# Fitting a minibinder to a Mop domain protein

An isoleucine lies in the middle of this binding site, on a strand of a Mop domain-containing protein from Planctomycetota. A 72-residue minibinder meets it with both its first and fourth helices, which also reach the charged and polar residues nearby.

The target sequence: MANKLCGTIVAITQGHIHAHIKILWKEIPLNVIITRASCEDMHLLAGDTISVLIKGTDIMIAKAFSGMLSARNRARGMVRQIIQGDVLSKIYVESQGDMLYAIITNASLEEMGIKEGDEITAIVKSTELILSKGV

The starting binder: VTNEELLEFLIDKADEDAFYGNENGESPREFLLRKFRELFGEPSDDVKSIISDFVADGLTDEAAQKIADRFF

Backbone model:
């Protein structure tokens, strides 16, 4: 199943080429950058219920990190399951009562020492979230 | 299939293609068509066109958003 979060649009800021869509998912604000054309074509309005779709390959995981990141979407969660493939691993993370999965390299998994029960932060760039109105 | 189901399918199968690889030697298009048939049956010409566009654009989040724009 795809990563899918449900939220409410709380603000839209339109520039010349891009639009910034602020979405409240549970208690976490999400920041999405799409083209102005996409925003208009989907008829997005503040107050709309919206689905946020995320490719597992676009989710980064941070563990014990305290620096600064340009990626604005961050959600703490708990590692619930690790499915290790040949070169990649699927990391299931529970955050805000929702289950997400990230796909990272086995090298990263081993180097970071990620294990079931770890608290991690899931991180996604604002340009890597996909909006769907789903009706 | 609904537009929402199709969009979710494309994103899910892009991750599946990336994670598992394709042991059958299938192209991404062949893989997506096979998986679509398993889940939903024979795709319409519109669905085939959408899958082809998604593959041609590289199975990216930009490609998926472009498809979502057409649906909603």
């Amino acid at each position: 199943m795809a990563n899918k979060l449900c939220g409410t649009i709380v603000a839209i800021t339109q520039g010349h080429i891009h639009a910034h869509i602020k979405i409240l998912w549970k208690e976490i604000p999400l920041n999405v950058i799409i083209t102005r054309a996409s925003c208009e074509d989907m008829h997005l309005l503040a107050g709309d219920t919206i689905s946020v779709l995320i490719k597992g390959t676009d989710i980064m995981i941070a563990k014990a990190f305290s620096g600064m990141l340009s990626a604005r979407n961050r959600a703490r969660g708990m590692v619930r399951q690790i499915i290790q493939g040949d070169v990649l691993s699927k990391i299931y993370v529970e955050s805000q009562g929702d289950m997400l999965y990230a796909i990272i390299t086995n090298a990263s998994l081993e180097e970071m020492g990620i294990k079931e029960g770890d608290e991690i932060t899931a991180i996604v760039k604002s340009t890597e979230l996909i909006l769907s109105k789903g009706v | 299939v609904t537009n929402e189901e199709l969009l979710e399918f494309l994103i899910d199968k892009a991750d599946e293609d990336a994670f598992y690889g394709n042991e059958n030697g299938e192209s991404p298009r062949e893989f997506l068509l096979r998986k679509f048939r398993e889940l939903f049956g024979e795709p319409s010409d519109d669905v085939k066109s959408i899958i082809s566009d998604f593959v041609a654009d590289g199975l990216t989040d930009e490609a998926a958003q472009k498809i979502a724009d057409r649906f909603f």

All structures and binding effects described here are computed predictions, with nothing measured. Each candidate is compared with the template, the best design so far, and its edits carry forward only if it becomes the new template.

## Helix 4 and its acidic neighbors

What does Gln65→Glu do in the binder's fourth helix? Predicted affinity falls. The glutamine hydrogen-bonds to the backbone of target Leu131, whereas the glutamate version cannot be placed reliably on the target. Losing a hydrogen-bond donor or adding charge to an already acidic helix could be responsible.

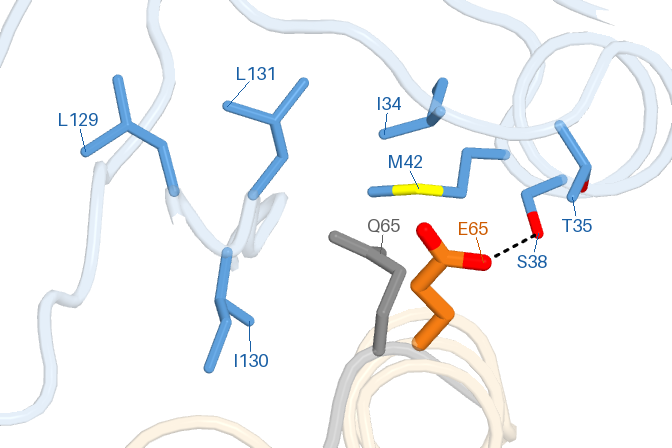
Gln65→Glu near target Ile34, Ile130 and Leu131, with the old side chain in gray, the new one in orange and target residues in blue. Here and below, any dashes link polar atoms that lie close in one sampled model; the text follows the consensus of the predictions, so the two can differ.

How about Asp61→Ser, one turn earlier? Predicted affinity rises sharply, and this candidate becomes the template. Both side chains rest against target Glu128 and Ile130, but aspartate brings its negative charge close to target Asp58 and Glu128. Serine probably relieves that repulsion while preserving the fit.

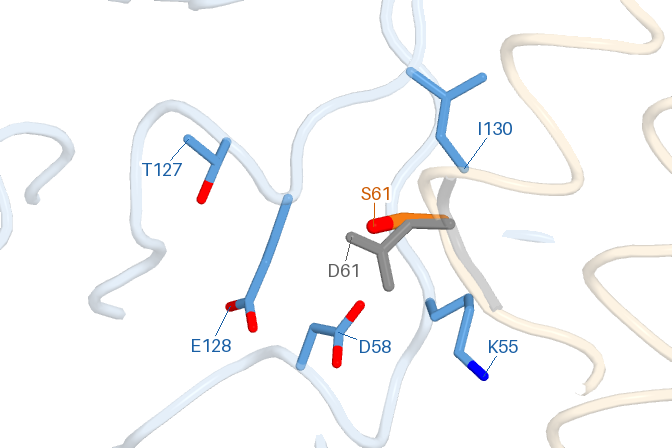
Asp61→Ser beside target Asp58, Glu128 and Ile130.

Further along the helix, what comes of Asp69→Ser? It is expected to help, and it joins the template. Serine keeps the hydrogen bond to target Ser38 and removes a negative charge near target Asp41, again suggesting less repulsion. Binder Gln65 also gains contact with target Ile130.

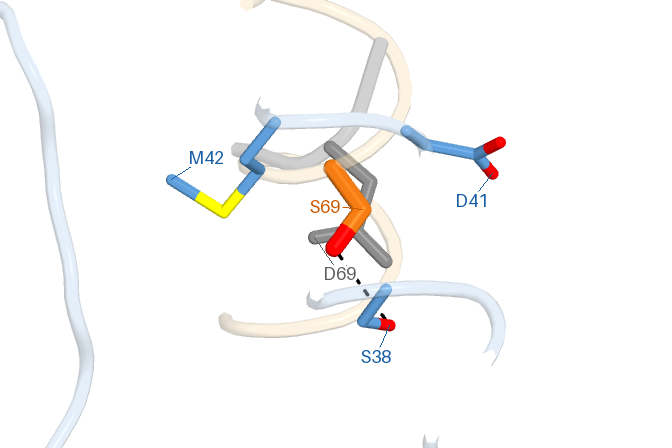
Asp69→Ser with target Ser38, Asp41 and Met42.

How does Ser61→Val compare? It underperforms in silico. Valine retains the contacts with target Glu128 and Ile130 and adds Lys55, but binder Ile11 loses touch with target Leu53. A branched side chain here may shift how the binder sits.

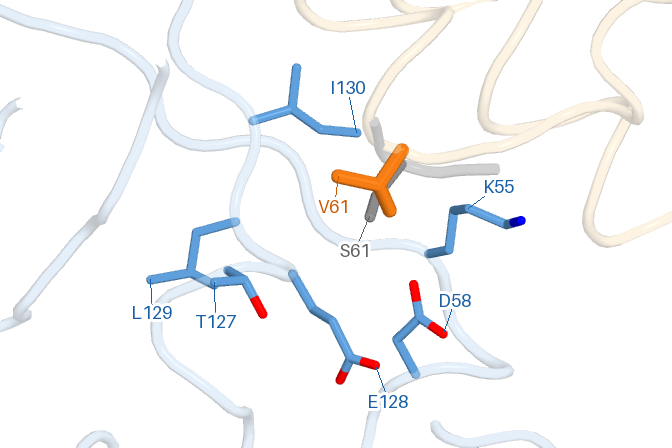
Ser61→Val among target Lys55, Glu128 and Ile130.

## Helix 1 and the chain ends

Does Val1→Pro matter at the binder's N-terminus? Predicted affinity stays about level, so the template stands. Neither residue makes lasting contact with the target, although binder Phe19 picks up target Gly85.

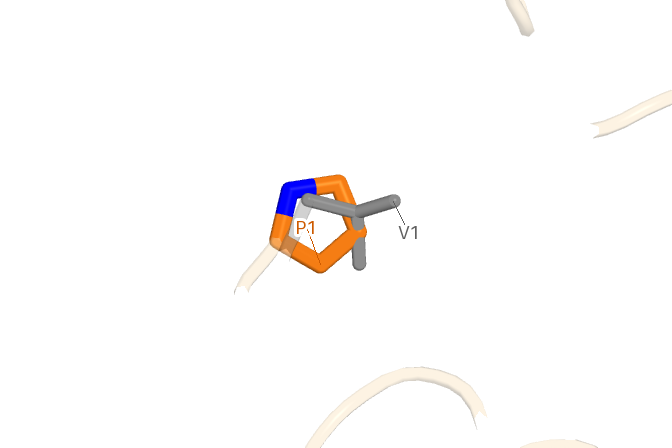
Val1→Pro, with no target residue near enough to show.

What happens with Glu8→Gln/Phe72→Gln? The calculation is largely indifferent. In helix 1, position 8 loses its salt bridge to target Lys4 but still meets Leu53. At the C-terminus, a ring lying against target Met42, Ser132, Lys133 and Gly134 gives way to a glutamine that only grazes Asp41 and Met42. The lost contacts may be worth little, or may be offset by changes such as binder Ser69 reaching target Met42.

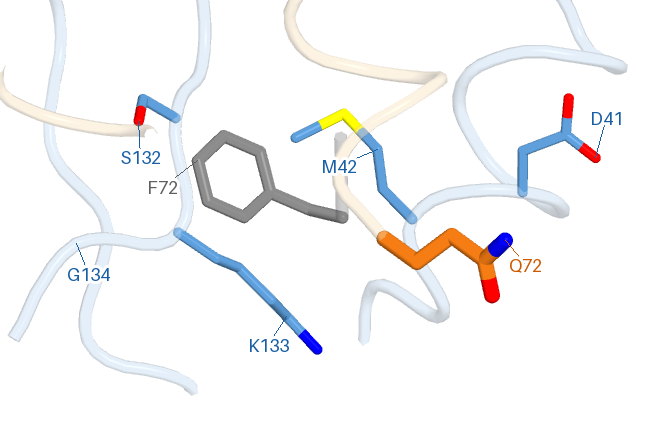
Phe72→Gln near target Asp41, Met42 and Lys133.

What is the effect of Ala18→Gly in helix 1? It is expected to hurt. Alanine only brushes target Thr57 and Leu88, and glycine still brushes Leu88. So small a difference explains little, and glycine's tendency to destabilize helices may matter more.

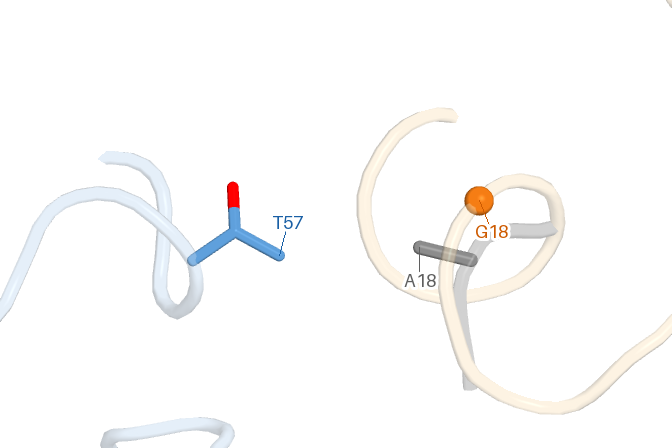
Ala18→Gly next to target Thr57.

How does Ile11→Val fare at the center of the interface? Predicted affinity is higher, and valine is carried forward. Though a carbon smaller, it touches the same target residues: Ala2, Leu53, Lys55 and Ile130. Binder Leu7 now reaches target Ser132, so the trimmed side chain may let helix 1 settle more snugly.

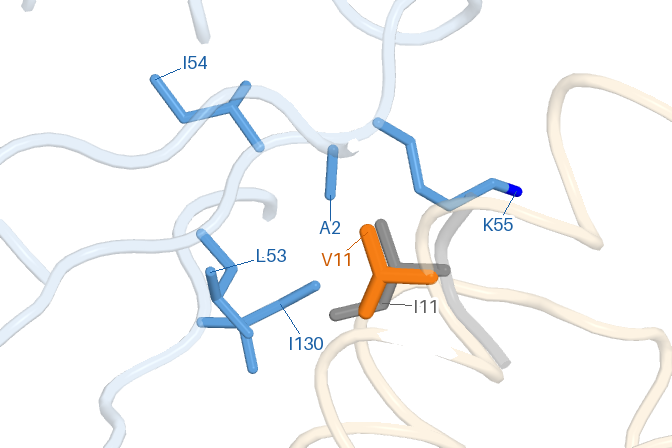
Ile11→Val against target Ala2, Leu53, Lys55 and Ile130.

And the pair Val1→Pro/Asp17→Leu? It outperforms the template in silico and replaces it. Neither position holds a steady target contact, but binder Phe19 gains target Ile83 and Gly85. Since proline alone made little difference on an earlier template, position 17 is the likelier contributor, perhaps through a steadier helix 1 or reduced negative charge.

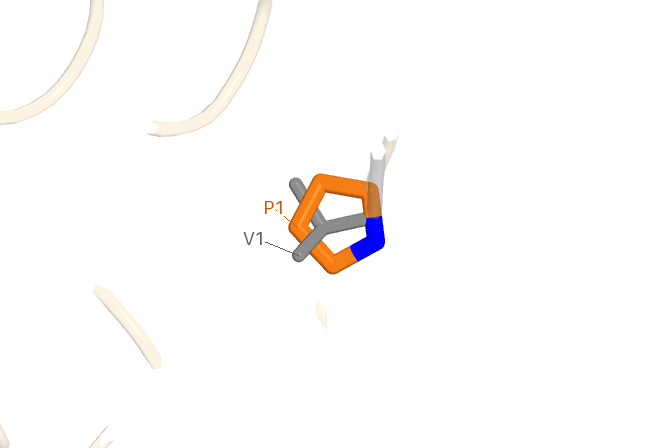
Val1→Pro, with no target residue within drawing range.

## The central strands and the edges of the site

Back on helix 4, what does Ser61→Ala change? Predicted affinity hardly moves, and serine stays. Alanine touches target Glu128 and Ile130 just as serine does, suggesting that being small and uncharged counts for more here than having a hydroxyl.

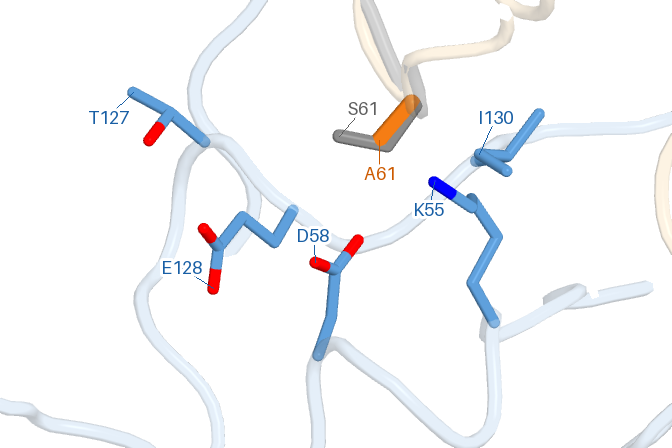
Ser61→Ala facing target Asp58, Glu128 and Ile130.

What about the aromatic pair Ser61→Trp/Gln65→Tyr? It is strongly disfavored by the calculation. In the template, Ser61 lies against target Glu128 and Ile130, and Gln65 against Ile34, Ile130 and Leu131. With both rings present, no dependable binding arrangement emerges. Crowding is plausible, though neither edit can be blamed separately.

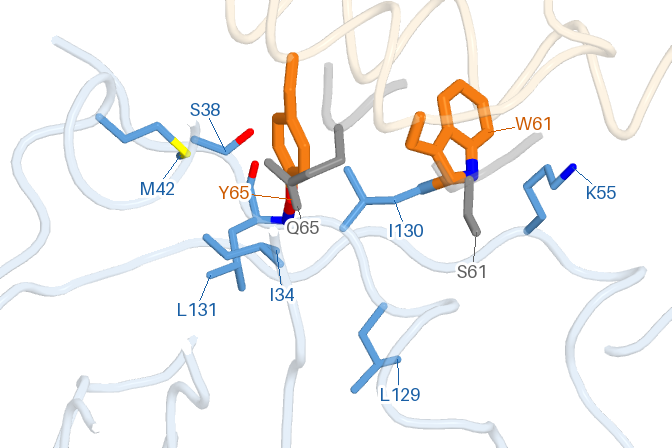
Ser61→Trp/Gln65→Tyr around target Ile34, Lys55, Ile130 and Leu131.

Where does Leu7→Gly lead in helix 1? Predicted affinity falls steeply. Leucine covers target Leu53 and Ser132, while glycine scarcely reaches Leu53. Binder Glu4 also loses its salt bridge to target Lys4, and binder Val11 loses target Ala2 and Ile130, although binder Ser69 gains target Met42. The leucine appears to seat this whole stretch of helix.

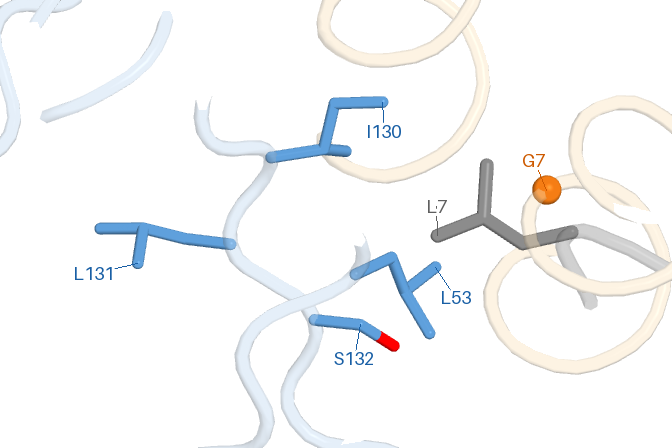
Leu7→Gly opposite target Leu53, Ile130 and Ser132.

How does Leu7→Lys/Asp15→Gln/Leu59→Ile perform? Predicted affinity is far lower, and the binder's placement becomes uncertain. Lysine puts a charge where leucine met target Leu53. Glutamine replaces an aspartate that hydrogen-bonds to target Tyr101 and the backbone of Gly56 and Thr57. Binder loop residue Leu59 bonds to target Lys55 through its own backbone, which isoleucine could in principle also do. The individual costs cannot be separated.

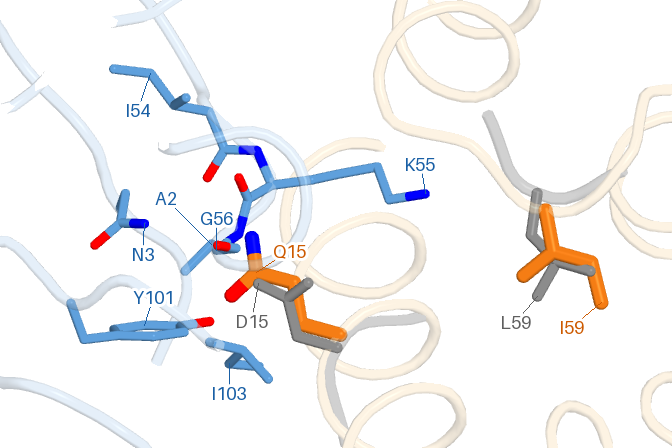
Asp15→Gln/Leu59→Ile, overlaid on the template's pose, near target Lys55, Gly56 and Tyr101.

Does Leu17→Gln/Lys48→Leu make a difference? The prediction is essentially unchanged, and the template remains. These positions, in helices 1 and 3, have no persistent target contacts before or after. This hints that any earlier benefit at position 17 owes more to removing aspartate than to adding leucine.

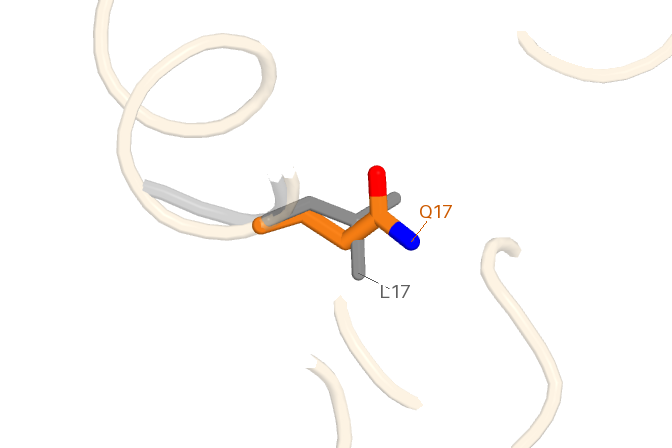
Leu17→Gln, with no target residue close enough to appear.

What follows from Asp15→Ile/Gln65→Ala/Phe72→Pro? The combination is expected to hurt badly, and it yields no trustworthy model of the complex. The new side chains cannot make the hydrogen bonds of binder Asp15 and Gln65, and proline replaces the ring against target Met42 and Lys133. Any of these losses could contribute.

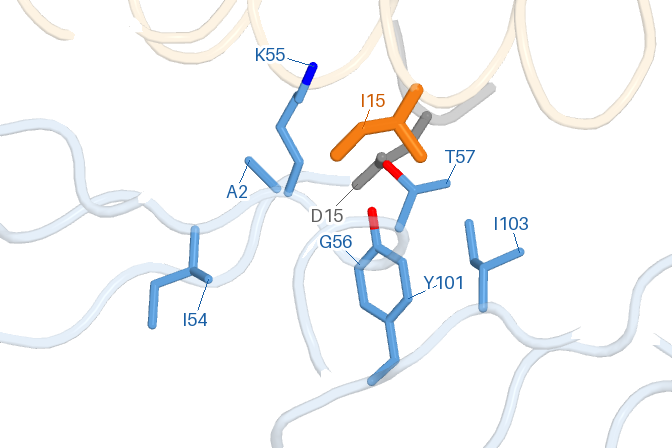
Asp15→Ile amid target Gly56, Thr57, Tyr101 and Ile103.

## Around the target's Ser38 and Met42

What if Ser69→Asp restores the starting residue? Predicted affinity is lower. The hydrogen bond to target Ser38 survives, but negative charge returns beside target Asp41, and binder Gln65 loses target Ile130. This reversal supports the idea of repulsion at position 69.

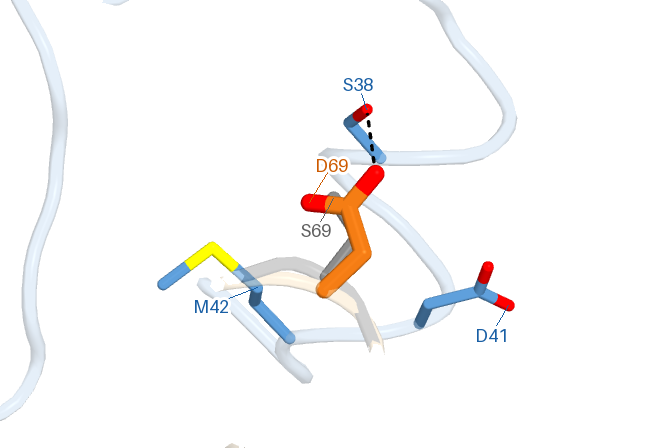
Ser69→Asp alongside target Ser38, Asp41 and Met42.

How does the C-terminus respond to Phe72→Trp? Computed affinity is about the same, so phenylalanine stays. The larger ring keeps target Met42 and Lys133 and adds Ser132, but extra contact at this edge seems to count for little.

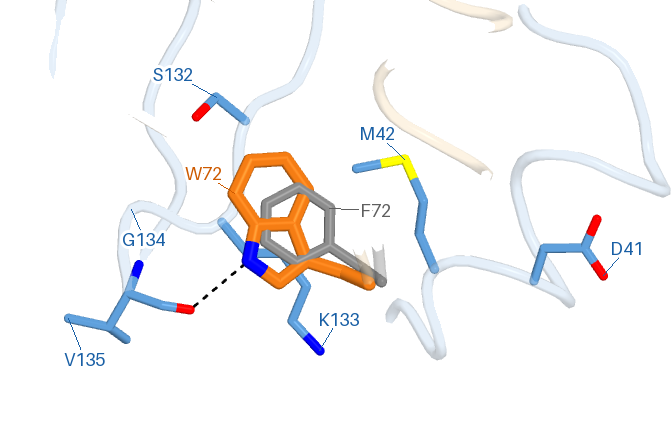
Phe72→Trp by target Met42, Ser132 and Lys133.

What does Pro28→Arg/Gln65→Met/Phe71→Leu bring? It is favored by the calculation and becomes the template. Methionine gives up the hydrogen bond to target Leu131 but still touches Ile34, Ile130 and Leu131 and adds Met42, a nonpolar patch that plausibly suits it. Binder Ala68 also gains target Met42, while binder Phe19 loses target Gly85. Positions 28 and 71, in helices 2 and 4, make no steady target contact but could affect the fold, so the credit belongs to the set.

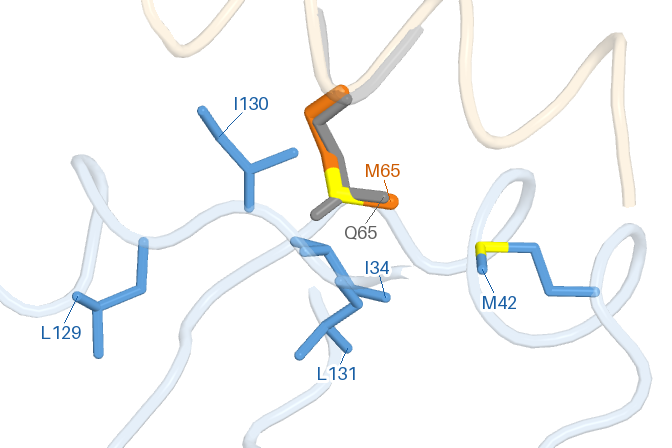
Gln65→Met among target Ile34, Met42, Ile130 and Leu131.

## The whole interface

That candidate is the best overall, with predicted affinity far higher than the starting binder's. It carries Val1→Pro/Ile11→Val/Asp17→Leu/Pro28→Arg/Asp61→Ser/Gln65→Met/Asp69→Ser/Phe71→Leu.

Its sequence: PTNEELLEFLVDKADELAFYGNENGESRREFLLRKFRELFGEPSDDVKSIISDFVADGLTSEAAMKIASRLF

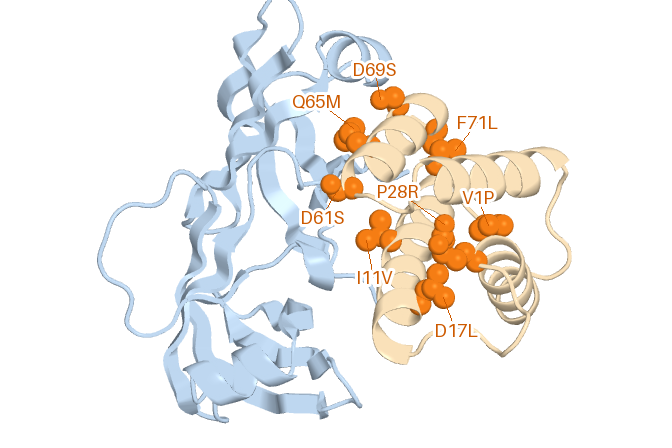
The final complex, with the target in pale blue, the binder in pale orange and side chains that differ from the start as orange spheres.

On helix 1, the predictions favor Leu7 and a compact Val11 over the target's nonpolar Leu53 and Ile130. Binder Asp15 supplies hydrogen bonds, though it is only ever replaced alongside other edits. Binder Phe19, never varied, covers the patch around target Leu88 and Ile103. Glycine is disfavored at positions 7 and 18.

On helix 4, the predictions favor small, neutral residues facing the target's acids: serine or alanine at 61, and serine at 69. Position 65 accommodates glutamine or, in the best combination, methionine, while the terminal position 72 appears tolerant. The choices to avoid, by the same calculations, are branching or probably bulk at 61, and negative charge at 61, 65 or 69.